Edits to a minibinder against a Planococcus citri phosphatase

A helical cysteine, next to an isoleucine and close to a tyrosine, marks the centre of the binding site on magnesium-dependent phosphatase 1-like isoform X1 from Planococcus citri. The binder is a 65-residue miniprotein. All structures and outcomes here are computed predictions for the interface, not measurements.

Target sequence: MSYNEKLIVFDLDYTLWPLHVDECATPFSTNQQNRAVMDNFGRVCYLYSDTLKILSFLKKKNYTIAIASRAENICGSYQLLQLFGIADYFRYKEIYPGSKVQHFTVLRAKSNVDYKDIIFFDNDGRNIRDVQKLGVNCVLLTEEISFKFILSILNPKKKK

Starting binder: MITVKELKKAMKEKPKLLAEEMGIPEEAIEYLYKNMSDEEFLKNLDSLDEKTKKFIKKVAKELKQ

The two are predicted to dock like this:
């Protein structure tokens, strides 16, 4: 089995971090003393606790990782990716409004990976419904993303 | 005074320069000037720091001539 031929796609808001970029006070920044990422009101922004571990693992295993996000605040989304230090994990970043069918049309064209070889994680059932019609392997997140959960999806026979 | 239309024109004419300054890819620059309403565009600009906003305005001013 070769996971090197698969494309793994993540949503952003409430998938990799517990916020909606479009509802945040922007610009984002870092506190110079403790490097915390903050919105414009000084409210601290966080990744989910396993986000870094998941991305690091996937990169070590030579998965190609991408983003599909419907955020209207494109600049704010890229700013957060940079401030959290996770931007370089993603080979492709499709961040713009509209149906994610369009995002996946572009991802297929850019990556040359067939829909059946793409895995997509999203917390919004509407996105899952739309994208699975393309033949993408969609996974609906009903809880905060965790490393254990990602492993269970990628290696389903590894339970023992 | 630099209008939204002039800012979008600067992005269309100098996409590589502005993509580098803004820290986003050229295709995101293209989306901003091609596909966004003036309101959506301005919301995106408000996400940028003041140094970057000043640079974009400077480029737009130079192209206005």
């Amino acid at each position: 089995m070769s996971y090197n031929e698969k494309l793994i796609v993540f949503d952003l808001d409430y998938t990799l971090w517990p916020l909606h970029v479009d509802e945040c006070a922007t610009p984002f920044s870092t506190n110079q003393q403790n490097r915390a990422v903050m919105d414009n009101f000084g409210r601290v922004c966080y990744l989910y606790s396993d986000t870094l571990k998941i991305l690091s693992f996937l990169k070590k295993k030579n998965y190609t990782i991408a983003i599909a996000s419907r955020a209207e605040n494109i600049c704010g989304s890229y700013q957060l990716l940079q401030l959290f230090g996770i931007a370089d994990y993603f080979r492709y970043k499709e961040i713009y409004p509209g149906s994610k069918v369009q995002h996946f049309t572009v991802l297929r064209a850019k990556s040359n990976v067939d829909y059946k070889d793409i895995i997509f994680f999203d917390n919004d059932g509407r996105n899952i419904r739309d994208v699975q019609k393309l033949g993408v392997n969609c996974v609906l997140l009903t809880e905060e993303i965790s490393f254990k959960f990602i492993l269970s999806i990628l290696n389903p026979k590894k339970k023992k | 005074m630099i209008t939204v239309k002039e800012l979008k024109k600067a992005m269309k004419e100098k996409p590589k320069l502005l993509a580098e300054e803004m820290g986003i890819p050229e295709e995101a620059i293209e989306y901003l000037y091609k596909n966004m309403s003036d309101e959506e565009f301005l919301k995106n600009l408000d996400s940028l720091d003041e140094k970057t906003k000043k640079f974009i305005k400077k480029v737009a001013k130079e192209l206005k001539q």

Each mutant is compared with the parent, the best design up to that point.

Against the target, the I24V+Y31E+N44Y form is predicted to perform far worse than the parent. No reliable pose emerges. In the parent, binder Ile24 rests on target Tyr78, and binder Tyr31 covers target Ile74, Tyr96 and Pro97. Binder Asn44, in helix 4, hydrogen-bonds to the backbone of target Glu72, Ile74 and Cys75. Tyrosine probably cannot reproduce those bonds, and Glu31 brings charge to a largely nonpolar patch; either could contribute.

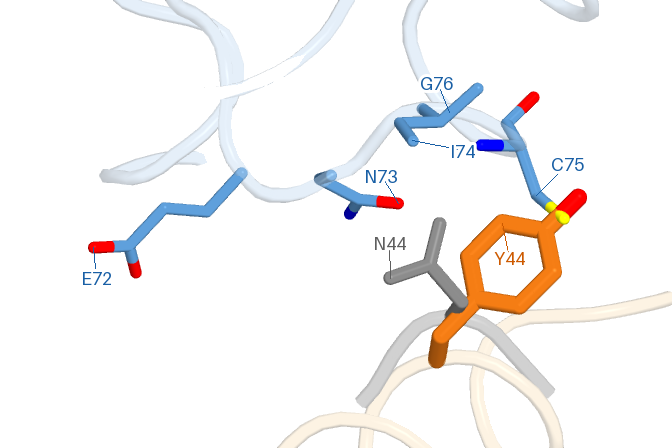
N44Y laid onto the earlier pose near target Glu72 to Gly76, with the old side chain gray, the new one orange and target residues blue. In every panel, a dashed line is a polar contact in that particular model; only those that persist from model to model count as bonds in the text.

If E27D+N44K goes ahead, the parent is expected to remain much the better binder. The mutant has no dependable placement. Binder Glu27, in helix 3, forms a salt bridge with target Lys110, which aspartate could in principle keep. Lysine at 44, however, replaces a compact amide with a long, charged chain and is the likelier cause.

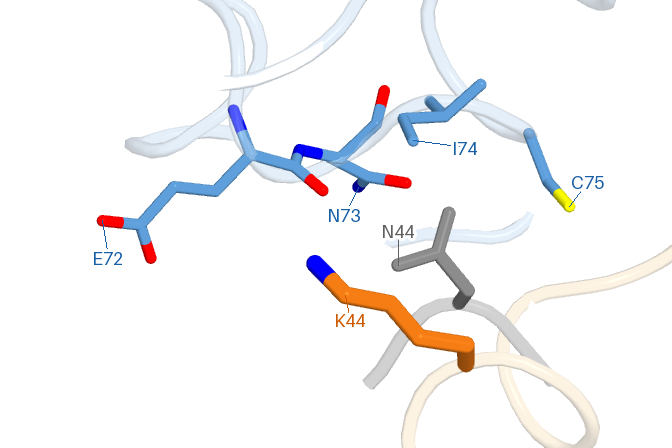
N44K beside target Glu72, Asn73, Ile74 and Cys75.

With A28V+N44Y+S47K, the binder's predicted affinity falls sharply. Its position on the target becomes uncertain. Besides Asn44, it gives up Ser47, whose hydroxyl bonds to target Thr26 and Asn73, and enlarges Ala28, which only grazes target Ile74. All these edits add bulk, so crowding is plausible, though their shares cannot be separated.

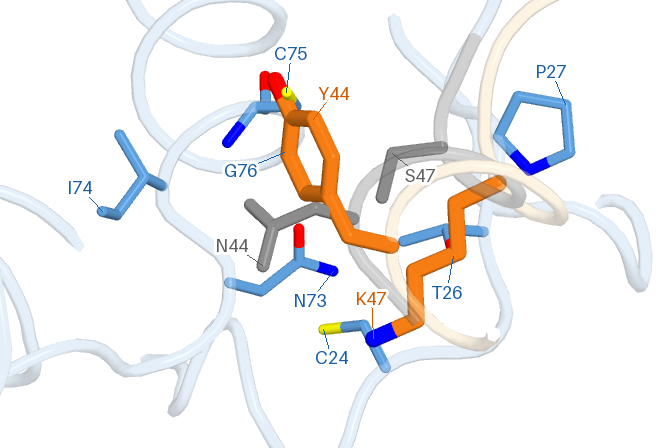
N44Y+S47K laid onto the earlier pose near target Thr26, Pro27, Asn73 and Cys75.

The M22L+I24V variant keeps about the same predicted affinity. Binder Leu22, in helix 2, brushes target Cys75 as methionine does, and Val24, in the following loop, still lies against target Tyr78. These conservative hydrophobic swaps appear to be tolerated, and the parent is retained.

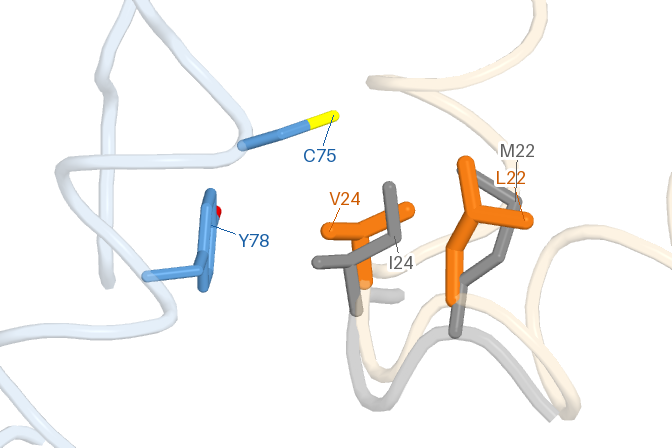
M22L+I24V beside target Cys75 and Tyr78.

The P25W+M36E+K43E form is modelled as performing far worse than the parent, with no trustworthy pose. In the parent, binder Pro25 contacts target Tyr78, Met36 lies on target Glu72, Ile74 and Pro97, and Lys43 bonds to the backbone of target Asp22. The new glutamates may be repelled by this acidic region, and tryptophan may be too large for the loop position.

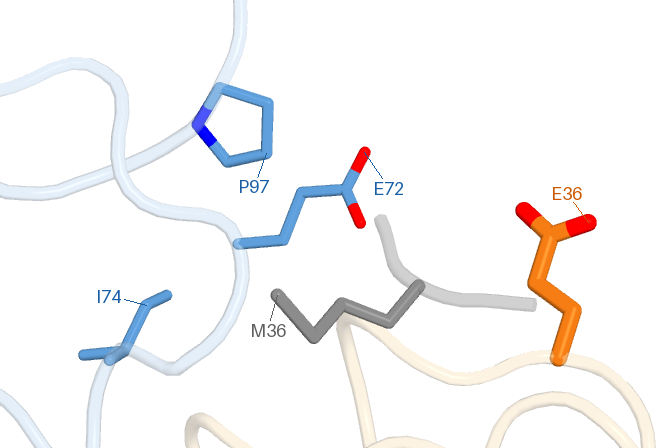
M36E laid onto the earlier pose near target Glu72, Ile74 and Pro97.

If I24V+E27D goes ahead, the parent is predicted to be outperformed. Binder Val24 preserves the contact with target Tyr78. Binder Asp27 keeps the salt bridge to target Lys110 and, in this model, avoids the close approach of Glu27 to the like-charged target Glu94. Because I24V made little difference alongside M22L, the shorter acid is the likelier source of the gain. Both edits pass into the new parent.

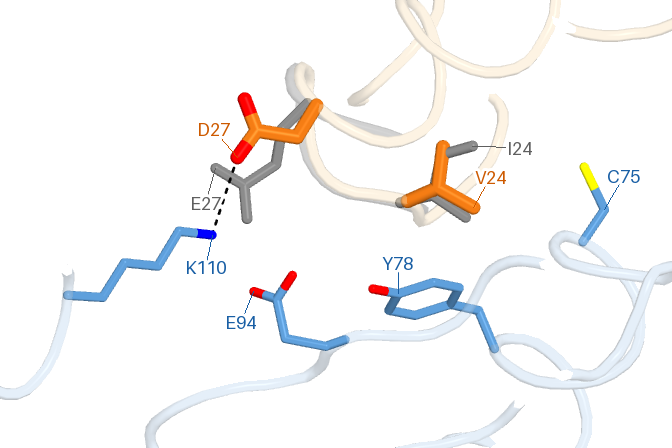
I24V+E27D beside target Cys75, Tyr78, Glu94 and Lys110.

Modifying the binder through A28I+K43H lowers its predicted affinity. Binder Ile28 presses against target Ile74 and Tyr78, which alanine only skims, and His43 makes fuller contact with target Asn73 than lysine does. The contacts do not explain the loss, but more contact evidently need not mean a better fit.

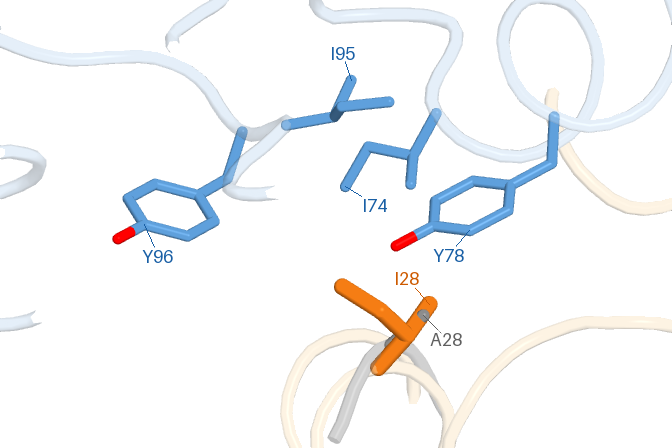
A28I among target Ile74, Tyr78, Ile95 and Tyr96.

The A28L+L48K variant loses much of its predicted affinity. No convincing complex is obtained. Lysine replaces the binder loop leucine that covers target Cys75, putting a charge at a hydrophobic contact. Valine, isoleucine and leucine at binder position 28 have now each appeared in a poorer mutant, suggesting limited room there, although none is tested alone.

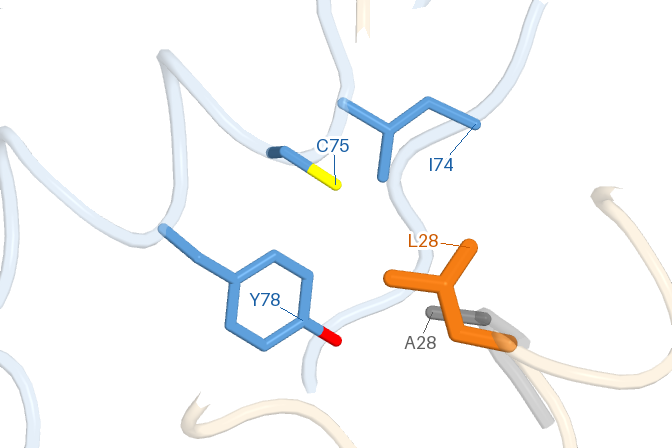
A28L beside target Ile74, Cys75 and Tyr78.

Against the target, the V24M+N44Y form is expected to perform far worse than the parent. The pose is again unresolved. Methionine lengthens the binder side chain on target Tyr78, but the feature shared with earlier losses is Tyr44, which lacks the amide that engages the target backbone.

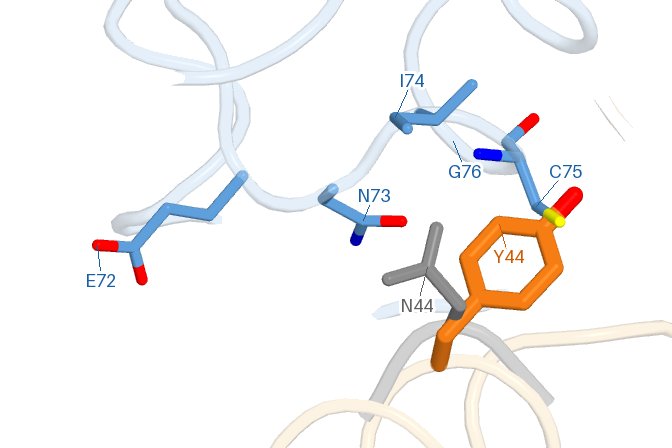
N44Y laid onto the earlier pose near target Glu72, Asn73, Ile74, Cys75 and Gly76.

If E40L+N44D goes ahead, the parent remains by far the better predicted binder. The mutant cannot be placed reliably. E40L removes a binder acid from beside target Glu72, which should be favorable. Aspartate at 44 matches asparagine in size but is charged and cannot donate hydrogen bonds, so size alone is probably insufficient there.

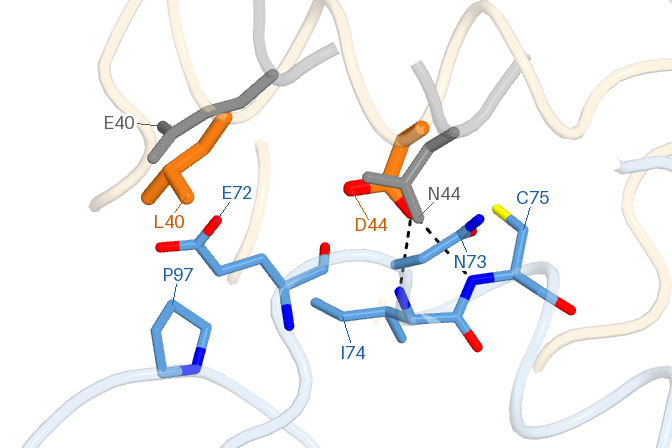
E40L+N44D near target Glu72, Asn73, Ile74, Cys75 and Pro97.

With M36L+E40L, the binder's predicted affinity rises. Binder Leu40, in helix 4, lies against target Glu72, replacing a like-charge pairing with side-chain packing. Leu36 only lightly meets target Ile74 and Pro97, whereas Met36 sits firmly on Ile74. Elsewhere, binder Ala28 settles onto target Tyr78 and Leu32 onto Ile74. Relief of repulsion is a plausible cause, and the gain further implicates N44D in the preceding loss. Both edits are carried forward.

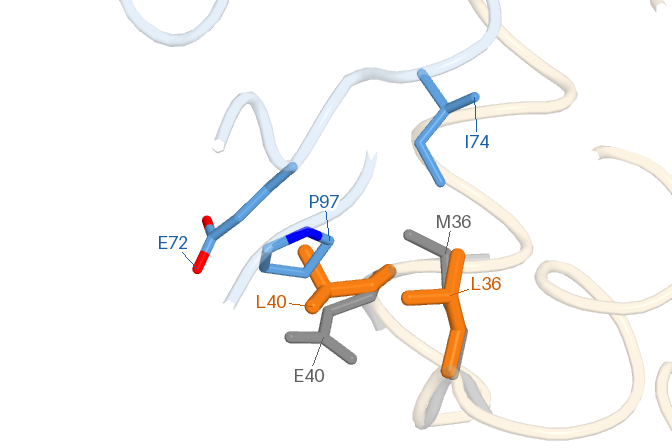
M36L+E40L beside target Glu72, Ile74 and Pro97.

The K8R+L32I+D49P variant gains predicted affinity. Binder position 8, in helix 1, has no lasting target contact with either side chain. Ile32 keeps leucine's contact with target Ile74 but not that with Cys75. Pro49 rests on target Pro27, whereas Asp49 only grazes target Gln79. Binder Leu36 also closes onto target Ile74 and Pro97, and Lys43 forms a salt bridge with target Glu72. The gain may reflect better overall seating and cannot be assigned to one edit. This mutant becomes the parent.

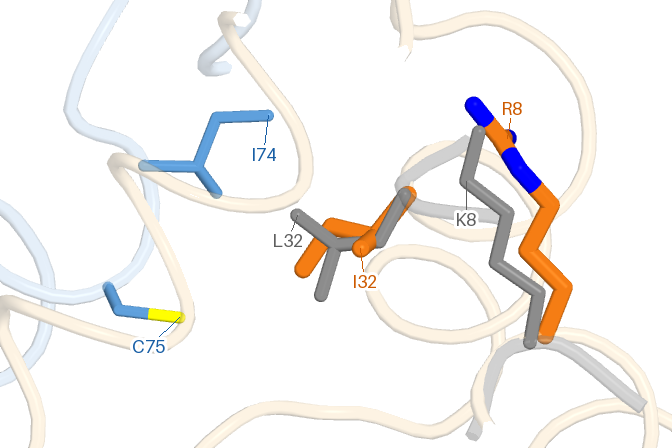
K8R+L32I, with target Ile74 and Cys75 drawn.

The L40F+K43R form is predicted to perform far worse than the parent, and yields no credible pose. Both edited binder positions face target Glu72 in the parent, Leu40 through packing and Lys43 through its salt bridge. Charge is conserved, so the added bulk of the ring, the guanidinium group or both may be responsible.

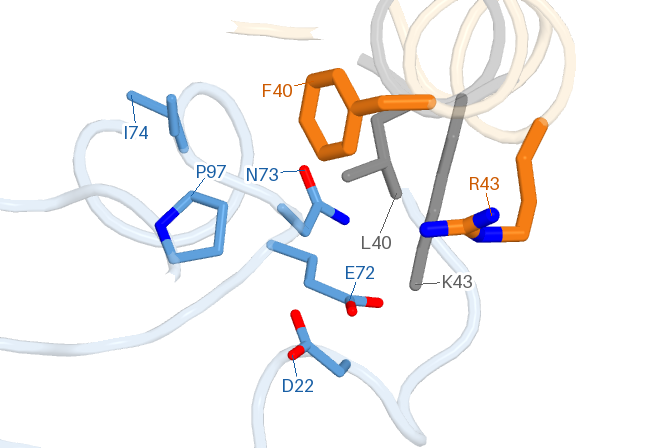
L40F+K43R laid onto the earlier pose near target Asp22, Glu72, Asn73, Ile74 and Pro97.

If P25A+Y31R goes ahead, the parent is expected to be roughly matched. Binder Ala25 still contacts target Tyr78, and Val24 gains contact with target Cys75. Arg31 gives up tyrosine's contact with target Ile74, but lies along Tyr96, hydrogen-bonds to it and forms a salt bridge with target Glu94. Polar gains seem to offset lost packing. The parent is kept.

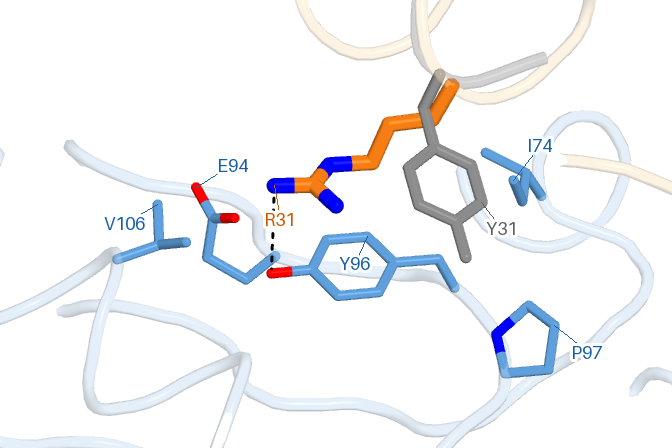
Y31R among target Ile74, Glu94, Tyr96, Pro97 and Val106.

Modifying the binder through Y31L+L40M reduces its predicted affinity. Binder Leu31 stays on target Tyr96 but loses Ile74, without arginine's compensating bonds. Met40 reaches beyond target Glu72 to Asp22 and Asn73. Binder Lys43 gains a bond to the backbone of target Cys24, Ser47 gains contact with Cys75, and Asp27 moves clear of Glu94. However, binder Ala28 leaves target Tyr78 and Leu36 leaves Ile74, and the thinner hydrophobic coverage may outweigh those gains.

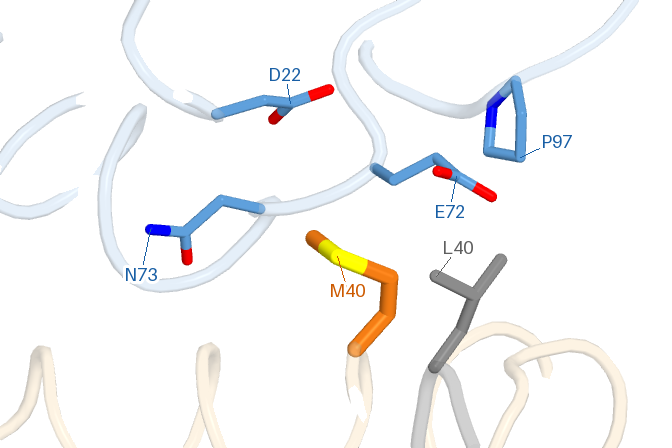
L40M beside target Asp22, Glu72, Asn73 and Pro97.

The D27Y+Y31L variant loses predicted affinity. In the parent, binder Asp27 bridges to target Lys110 but again lies near Glu94. Tyrosine removes both attraction and repulsion and bonds instead to the backbone of target Lys93. Binder Leu31 once more misses target Ile74. Either the lost salt bridge or the reduced packing could account for the decline.

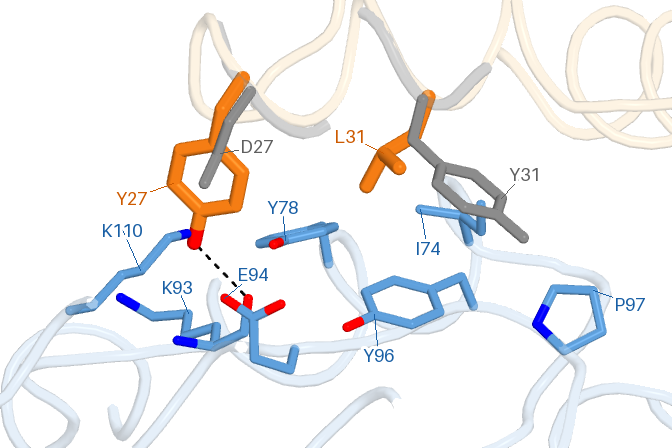
D27Y+Y31L near target Ile74, Tyr78, Lys93, Glu94, Tyr96 and Lys110.

Against the target, the K43R+N44F form is modelled as performing far worse than the parent. Binder Arg43 keeps the salt bridge to target Glu72 and also lies against that residue. Phe44 contacts target Ile74 and Cys75 but makes none of asparagine's backbone hydrogen bonds. Binder Met22 and Val24 gain contact with target Cys75 and Tyr31 with Gln102, while Tyr31 and Leu36 lose Ile74 and Ala28 loses Tyr78. As with the other replacements of Asn44, the missing amide is the leading suspect.

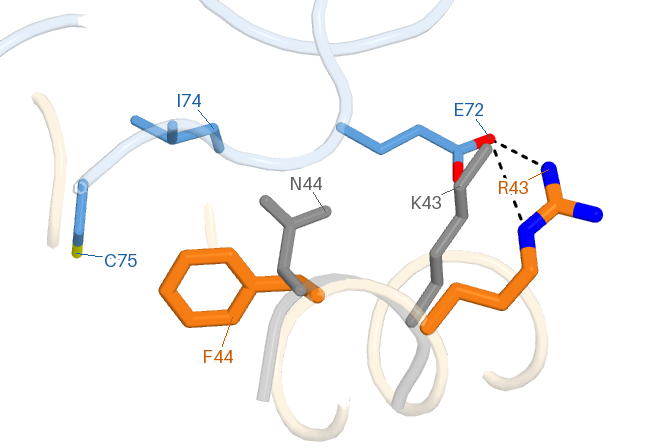
K43R+N44F beside target Glu72, Ile74 and Cys75, with the old binder laid onto the new pose.

The best design overall carries K8R+I24V+E27D+L32I+M36L+E40L+D49P. It is predicted to bind far better than the starting design, with a confidently modelled interface.

Final binder: MITVKELRKAMKEKPKLLAEEMGVPEDAIEYIYKNLSDELFLKNLDSLPEKTKKFIKKVAKELKQ

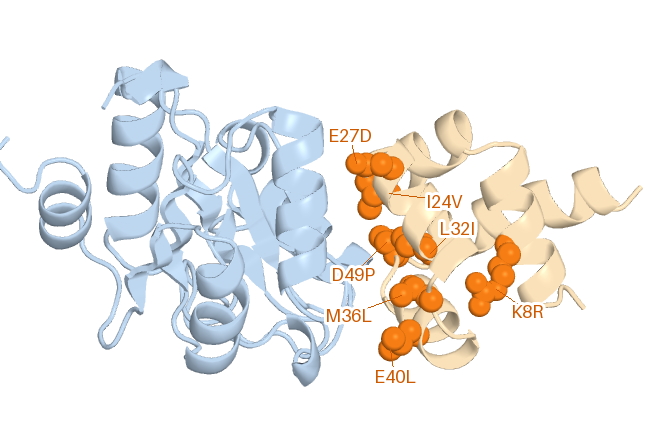
The final complex, with the target pale blue, the binder pale orange and side chains that differ from the start shown as orange spheres.

The predictions favor, above all, asparagine at binder position 44, bonding to the backbone of target Glu72, Ile74 and Cys75. Every mutant with tyrosine, phenylalanine, lysine or aspartate there fares far worse, although each carries other edits. Nearby, the favored arrangement has binder Ser47 bonded to target Asn73 and Gln79, Leu48 on Cys75 and Pro49 on Pro27. Around this polar centre, the models favor closely fitted hydrophobic side chains: binder Val24, Pro25 and Ala28 on target Tyr78, and Ile32 and Leu36 on Ile74. Position 31 suits tyrosine spanning target Ile74 and Tyr96, or possibly arginine reaching Glu94, more than leucine.

At the charged edges, the predictions favor a short acid at binder position 27 for target Lys110, and leucine at 40 with lysine at 43 for target Glu72. They disfavor acids facing Glu72 and charges on the surfaces covering Ile74 and Cys75. More tentatively, they also disfavor larger side chains at binder positions 28 and 47, and anything bulkier than leucine at 40.